Nanobody design against a WYL domain-containing protein

The target is a WYL domain-containing protein from Bacillota, possibly a single domain of it.

Target sequence: MRIISKPIEMIAWFPTKNQPRPLRFRIQQPDESYQVVQVHRVQEVRKERLAGIDSFVFRCESEIDNQLQLYELKYLIRECRWLLYKM

Starting nanobody, numbered sequentially along the chain: QVQLVESGGGLVQAEGSLRLSCLVSGDISALSLMGWYRQAPGKQREFVARIIVLGQKNYADSVRGRFTISKDNSKKTLYLQMGSLQPEDTAVYYCRLVDKPEYWGQGTQVTVSS

Co-folded model of the target and the binder:
Amino acid sequence: MRIISKPIEMIAWFPTKNQPRPLRFRIQQPDESYQVVQVHRVQEVRKERLAGIDSFVFRCESEIDNQLQLYELKYLIRECRWLLYKM
Amino acid sequence: QVQLVESGGGLVQAEGSLRLSCLVSGDISALSLMGWYRQAPGKQREFVARIIVLGQKNYADSVRGRFTISKDNSKKTLYLQMGSLQPEDTAVYYCRLVDKPEYWGQGTQVTVSS
């Protein structure tokens, strides 16, 4: 997978404890249109600290046009921001 | 920089099939949009199909179910498989790549006779 680090708009569930659960996100395309992606499965979640920045990284999969797509989402905890991290 | 070269156009009878290819040269980002547009004489260029981030495919209503877009990353080639062709599909077909600037190919003529 390649590092992208693209900011995205996320709908996520935040339980009272533990990491958030990403549900559905939206990516703006270079032509300013949007792609909506449902997060079908989170295979793995890890907490990272890089250069003092805390984040959760989610290894995800979604079925898009009958093909399985693997990607990673990152939640920057202090910034409350989501990235399409790798694809 | 980036160049797009279409091929595979030609003359085909109605209900026939063609496969268009678009060879990409140069460096492109993983977030680029790749797609096909077409322009019939005297008409505006119109959207046909595209592949967007994470491989999602979009089609114009007029071609959905008949055309299939795909790409081969190892060959840096975008394809358009056109089936059940009709005279109304006659047009010059253009490959488009949208990154920070957009790029267009030279076009390839598709002519569908009845």

All structures and binding effects here are computed predictions, not measurements.

Trial 1. For the binder carrying I52T, in CDR2, predicted association with the target is favored over the starting design. I52 only rests against target Q35, whereas threonine hydrogen-bonds to it and also contacts target Q29. A hydroxyl plausibly suits these amide side chains better than pure hydrocarbon does. The loop adjusts too: the backbones of binder V53 and L54 gain hydrogen bonds to Q29 and Q35, respectively, and L54 trades target Y71 for F25. Binder Q56 loses its bond to Q35 and its contact with target I64. This design becomes the parent.

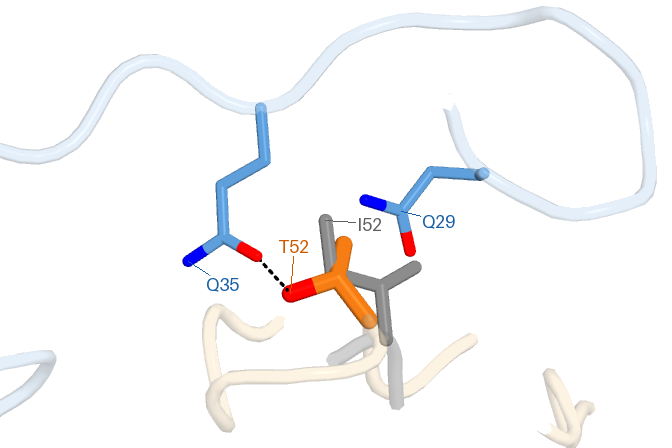
I52T beside target Q29 and Q35, with the old side chain in gray, the new one in orange and target residues in blue. Dashes in these pictures mark polar contacts in a single prediction; the discussion ignores those that don't recur across predictions.

Trial 2. The model suggests that V53I, in CDR2, leaves affinity higher than before. Valine contacts target Q29 and M87, with a backbone hydrogen bond to Q29. Isoleucine keeps M87 and reaches target I27 in place of Q29, while binder L54 regains target Y71. The extra carbon may fill this nonpolar area better, outweighing contacts lost elsewhere, including the hydrogen bond from binder R50 to target S33. V53I joins I52T in the parent.

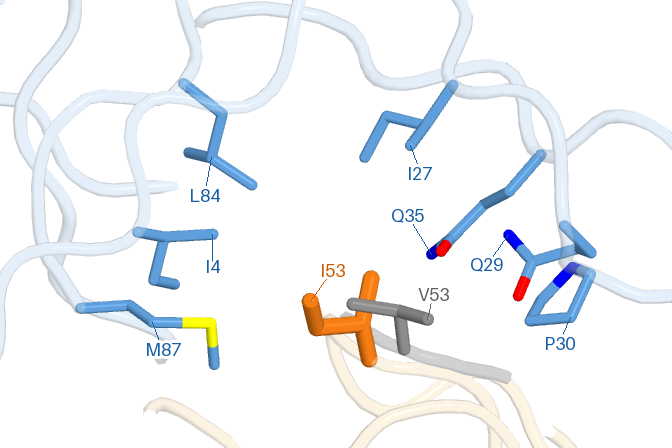
V53I among target residues including I27, Q29 and M87.

Trial 3. Carrying L33Q, in CDR1, the binder is expected to attach less firmly. Leucine lies against P30 and D31 in a target loop. Glutamine makes a hydrogen bond to D31 but gives up that packing. A polar bond that competes with water is probably a poor exchange for nonpolar contact with the proline ring. The parent stays as it is.

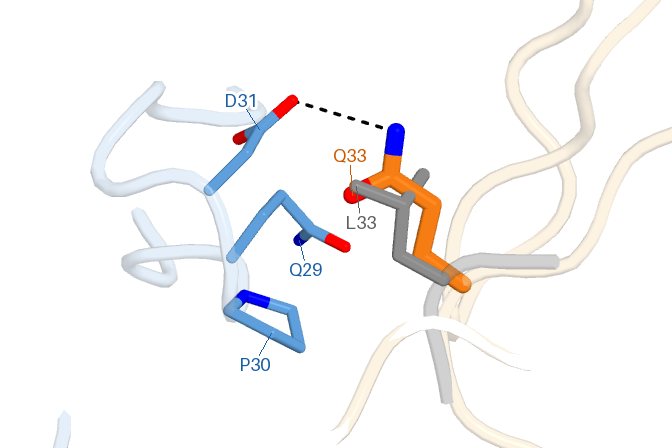
L33Q near target Q29, P30 and D31.

Trial 4. With L33I, computed association is favored over the parent. Isoleucine covers the same target residues as leucine, P30 and D31, so the visible differences lie elsewhere. Binder L31 gains contact with target I4 and K6, and binder R50 recovers its hydrogen bond to target S33, although binder I53 leaves target I27. Branching closer to the backbone may seat the loop better while keeping the site nonpolar. The parent now carries I52T, V53I and L33I.

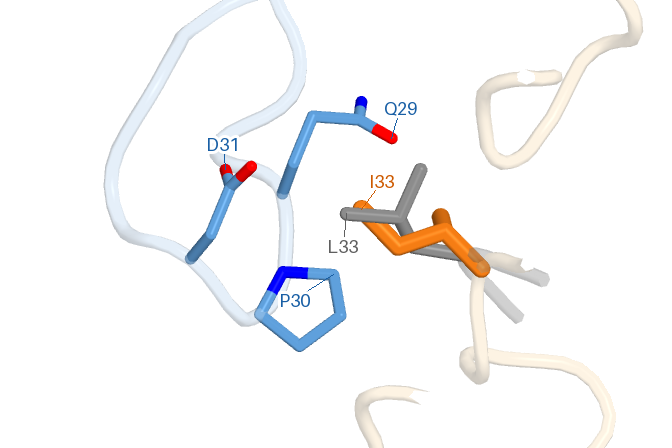
L33I near target Q29, P30 and D31.

Trial 5. The model suggests that T52A lowers affinity. Alanine still touches target Q35 but loses threonine's hydrogen bond to it and the contact with target Q29. Binder I53 also slips off target K6. Threonine has now fared better than both a larger and a smaller nonpolar residue, which points to its hydroxyl as the useful feature. The parent keeps T52.

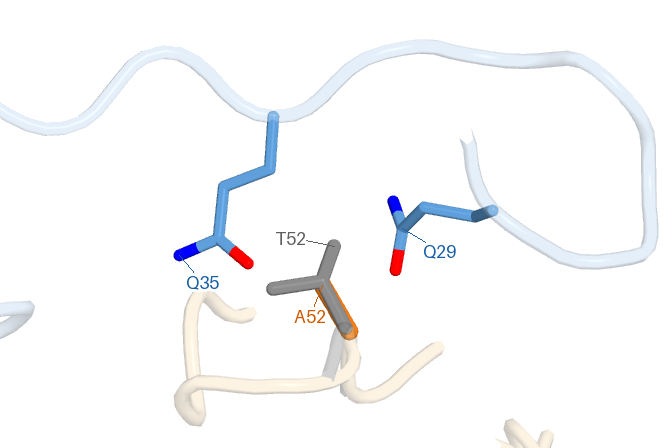
T52A beside target Q29 and Q35.

Trial 6. Carrying L31V, in CDR1, the binder is predicted to attach about as firmly as the parent. Leucine spans target I4 and K6, while the shorter valine reaches only I4. The K6 contact therefore seems dispensable, at least while a nonpolar side chain remains against I4. The change is not kept.

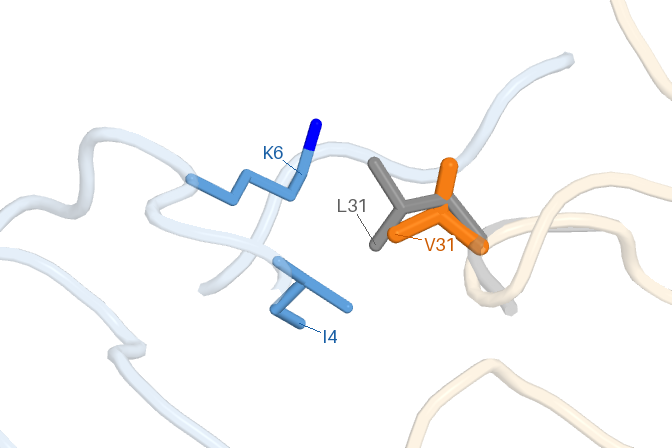
L31V next to target I4 and K6.

Trial 7. For G55N, in CDR2, modelled association is on par with the parent. Glycine only grazes target Q35, I64, D65 and Q69. Asparagine settles against Q69 and hydrogen-bonds to it, and binder Q56 picks up target I64. These additions bring no clear benefit, perhaps because both amides are already well satisfied by water. G55 stays.

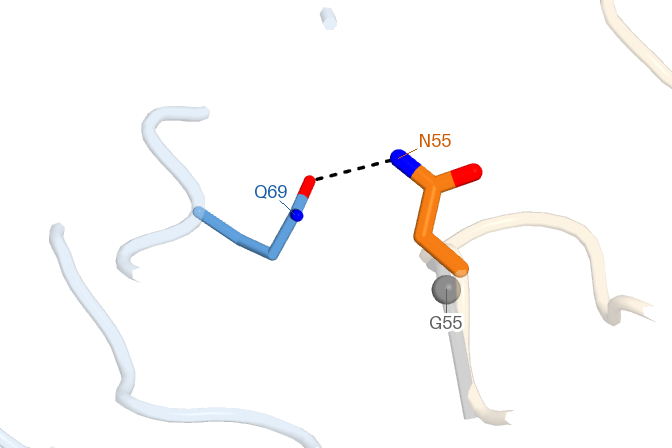
G55N beside target Q69.

Trial 8. The model leaves affinity about where it was with K57Y, in CDR2. Both lysine and tyrosine lie against target D65 and hydrogen-bond to it through the backbone. A main-chain bond can survive a change of side chain, which may be why the positive charge is not missed. Elsewhere, binder Q56 and V98 gain contacts while binder R50 loses target S33. The parent retains K57.

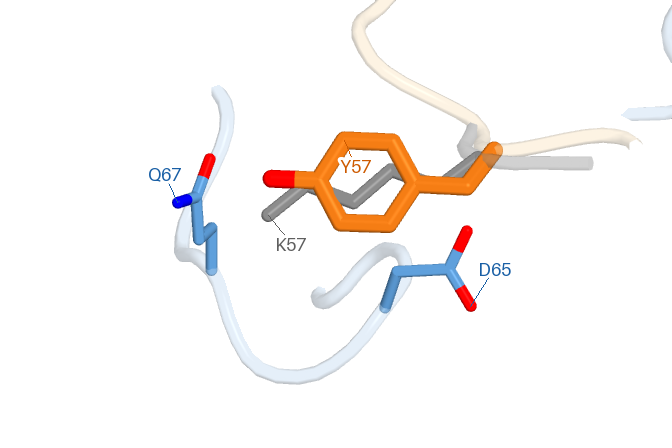
K57Y near target D65 and Q67.

Trial 9. Carrying S29Y, in CDR1, the binder is expected to attach much less firmly. Serine and tyrosine both make only marginal contact with target R2, so their direct contacts do not explain the drop. Binder D27 gains a backbone hydrogen bond to R2, but binder K76 comes close to that same positive residue. Binder R50, T52 and V98 also lose contacts, suggesting that the bulky ring may shift how the nanobody sits. The change is dropped.

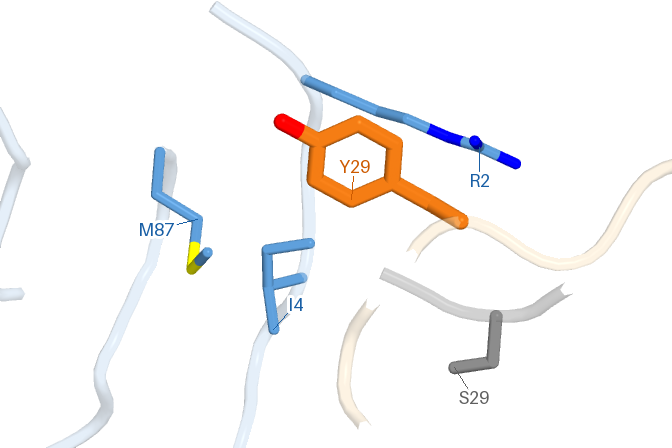
S29Y with target R2, I4 and M87.

Trial 10. For the binder carrying R50Y, in CDR2, predicted association is strongly disfavored relative to the parent. Arginine forms a salt bridge with target D31 and a hydrogen bond to target S33. With tyrosine, the model cannot place the binder reliably, so there are no new contacts to interpret. Losing the long, positive partner for the aspartate is a likely cause, though the rigid ring may also fit poorly. R50 stays.

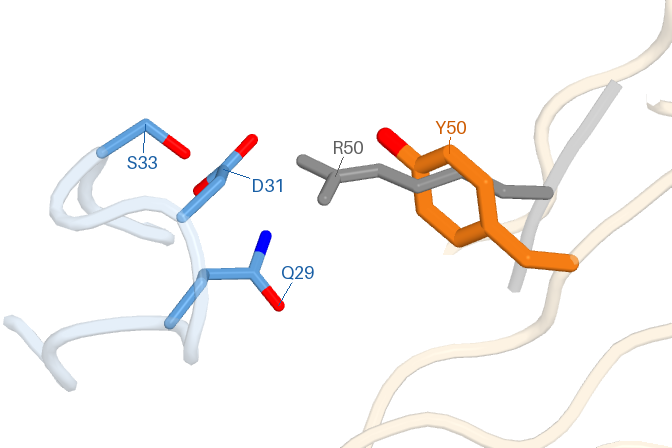
R50Y near target Q29, D31 and S33.

Trial 11. The model suggests that V98Y, in CDR3, leaves affinity far lower than before. Valine sits against target P30, which tyrosine only brushes despite its size. Binder I53 regains target I27, but binder L31, R50 and T52 lose their respective contacts with target K6, S33 and Q29. The ring may be too large to take valine's place without disturbing the surrounding fit. The parent keeps V98.

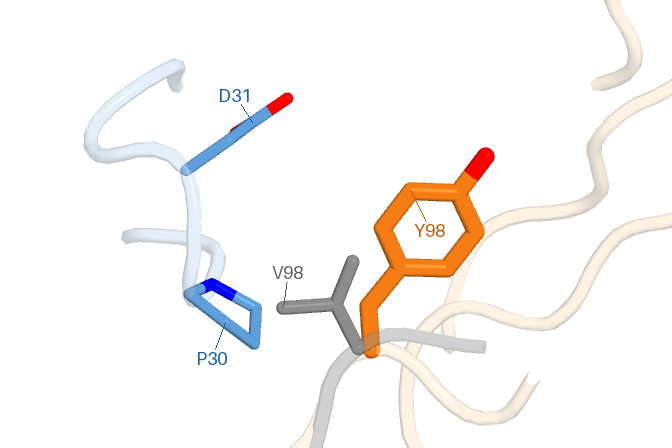
V98Y beside target P30 and D31.

Trial 12. Carrying A30D, in CDR1, the binder should attach with about equal firmness, according to the model. Alanine is only just within reach of target R2, I4 and M87. Aspartate contacts R2 and I4 and forms a salt bridge with R2. The attraction may be offset by the cost of stripping water from the charges and fixing a flexible arginine near the chain's end. The change is not adopted.

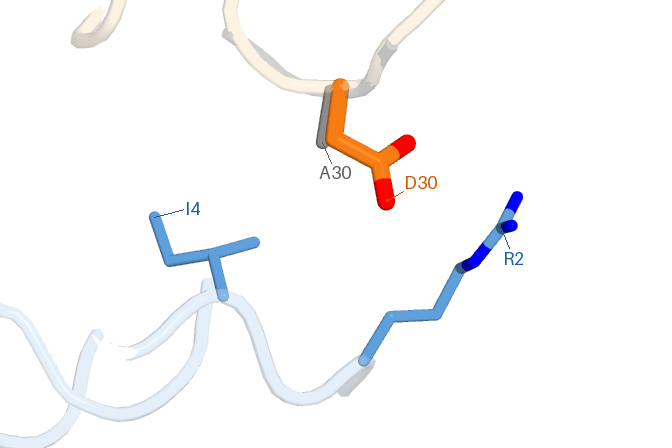
A30D next to target R2 and I4.

Trial 13. With K100Q, in CDR3, computed association is disfavored relative to the parent. Lysine has only glancing contact with target P30, and glutamine has no consistent target contact. So small a difference does not explain the result. The positive charge might act at a distance, for example toward target D31, but that is conjecture. K100 stays.

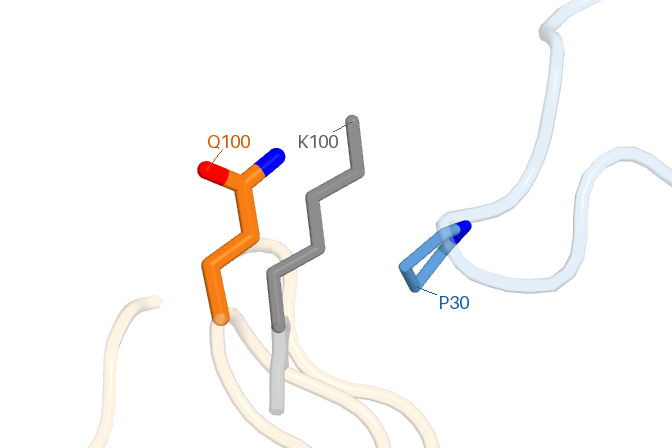
K100Q near target P30.

Trial 14. The model suggests that L54T, in CDR2, sharply lowers affinity. Leucine nestles among target F25, I27, Y71, L84 and M87, with its backbone hydrogen-bonded to target Q35. The threonine variant yields no dependable binding arrangement. A shorter, partly polar side chain would probably leave this hydrophobic patch underfilled, so the swap to threonine that helps at position 52 does not transfer here. The parent is unchanged.

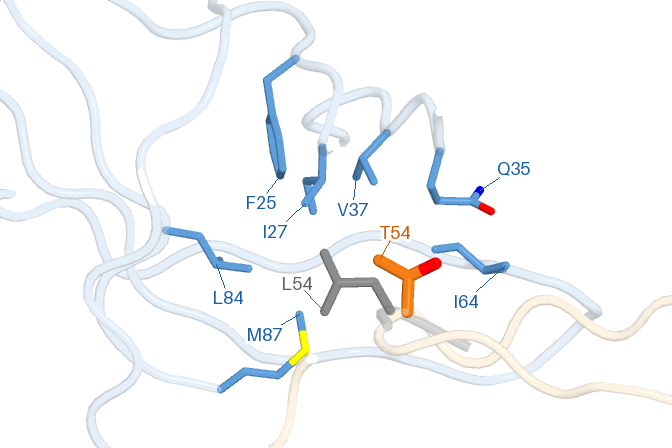
L54T amid target residues including F25, I27, L84 and M87.

Trial 15. Carrying L54Y, the binder is predicted to attach far less firmly. Its position on the target becomes uncertain, leaving nothing to compare with leucine's fit among the target's hydrophobic residues. Tyrosine offers ample nonpolar surface, but it is longer, flat and tipped with a hydroxyl. Alongside threonine, it suggests that the site is selective about shape and polarity, and that extra bulk is no substitute. L54 stays.

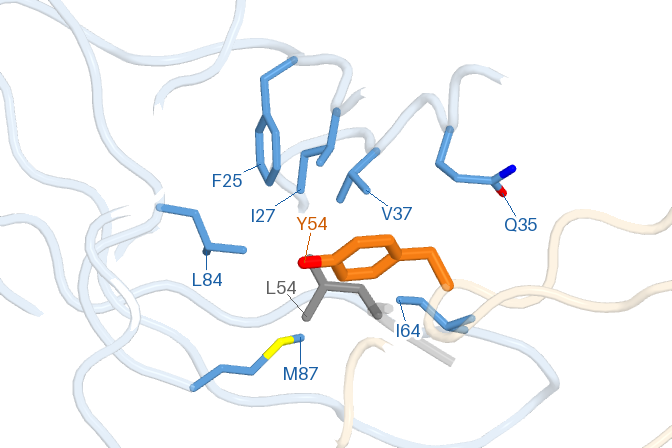
L54Y amid target residues including F25, I27, L84 and M87.

Trial 16. For L54P, modelled association is strongly disfavored relative to the parent, and again no trustworthy complex emerges. Proline is nonpolar but lacks leucine's reach into the target patch. It also constrains the loop and removes the backbone NH, which could disrupt main-chain bonding to target Q35. The replacements at this position together suggest a need for leucine's particular size and shape. The change is discarded.

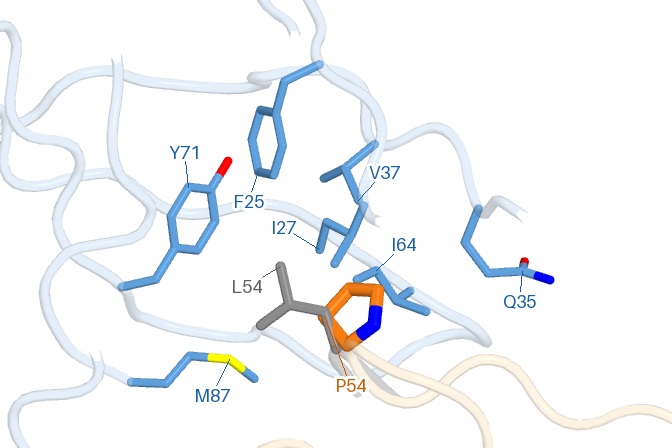
L54P amid target residues including F25, I27, Y71 and M87.

Trial 17. The model suggests that A30E leaves affinity roughly where it was. Like aspartate, glutamate turns alanine's faint contact into packing against target R2 and I4, plus a salt bridge to R2. Acids of either length give the same outcome, so this charge pair seems to be worth little overall. The parent keeps A30.

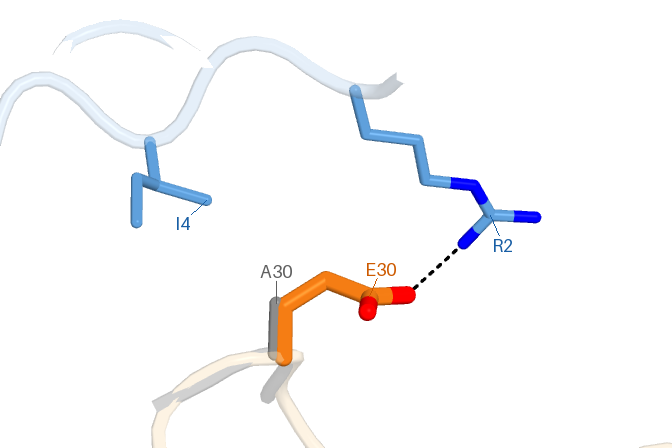
A30E next to target R2 and I4.

Trial 18. Carrying L31D, the binder is expected to attach much less firmly. Aspartate still touches target I4 and replaces leucine's packing against target K6 with a salt bridge. Binder A30 and D99 gain contacts, but binder T52 loses packing with target Q35, and binder V98 leaves target P30. Since valine is tolerated here, the likely problem is a charge pressed against nonpolar I4, a cost the salt bridge does not repay. L31 stays.

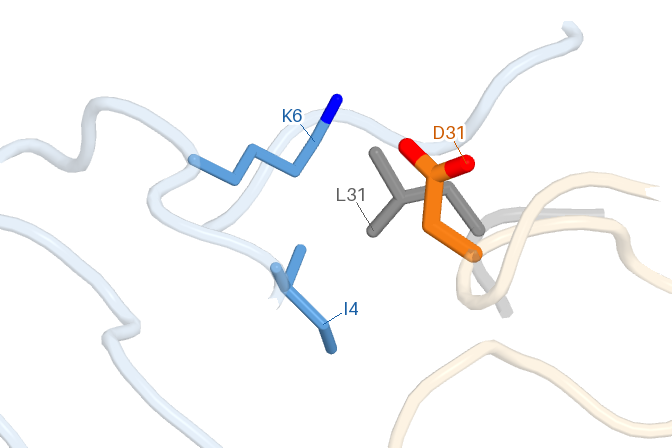
L31D next to target I4 and K6.

The best design is the parent established in trial 4, carrying L33I, T52 in place of I52, and V53I. It is predicted to bind far better than the starting nanobody, with moderate confidence in the modelled interface.

Final sequence: QVQLVESGGGLVQAEGSLRLSCLVSGDISALSIMGWYRQAPGKQREFVARITILGQKNYADSVRGRFTISKDNSKKTLYLQMGSLQPEDTAVYYCRLVDKPEYWGQGTQVTVSS

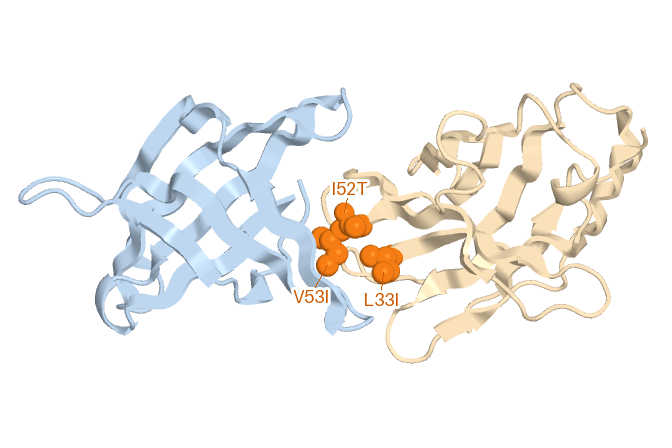
The final complex, with the target in pale blue, the binder in pale orange and side chains that differ from the start as orange spheres.

The predictions favor an interface built around CDR2. Binder position 54 calls for leucine against target F25, I27, Y71, L84 and M87, and position 50 for arginine pairing with target D31. Threonine is preferred at 52, where it hydrogen-bonds to target Q35. Isoleucine is preferred at 53, where in the final model it contacts target K6, Q29, P30 and M87, with its backbone bond to Q29 restored.

Around that core, the predictions favor modest nonpolar side chains on the binder: isoleucine at 33 and valine at 98 against target P30, and leucine or valine at 31 against target I4. Lysine at 100 is worth keeping, although the reason is unclear. Binder positions 30, 55 and 57 tolerate the changes tried, but added polar contacts at 30 and 55 bring no clear predicted gain.

The changes to avoid are tyrosine at binder positions 29, 50, 54 or 98, threonine or proline at 54, and glutamine at 33 or aspartate at 31. In these models, a new hydrogen bond or salt bridge does not make up for losing a well-fitted nonpolar side chain at the contacts with target P30 and I4.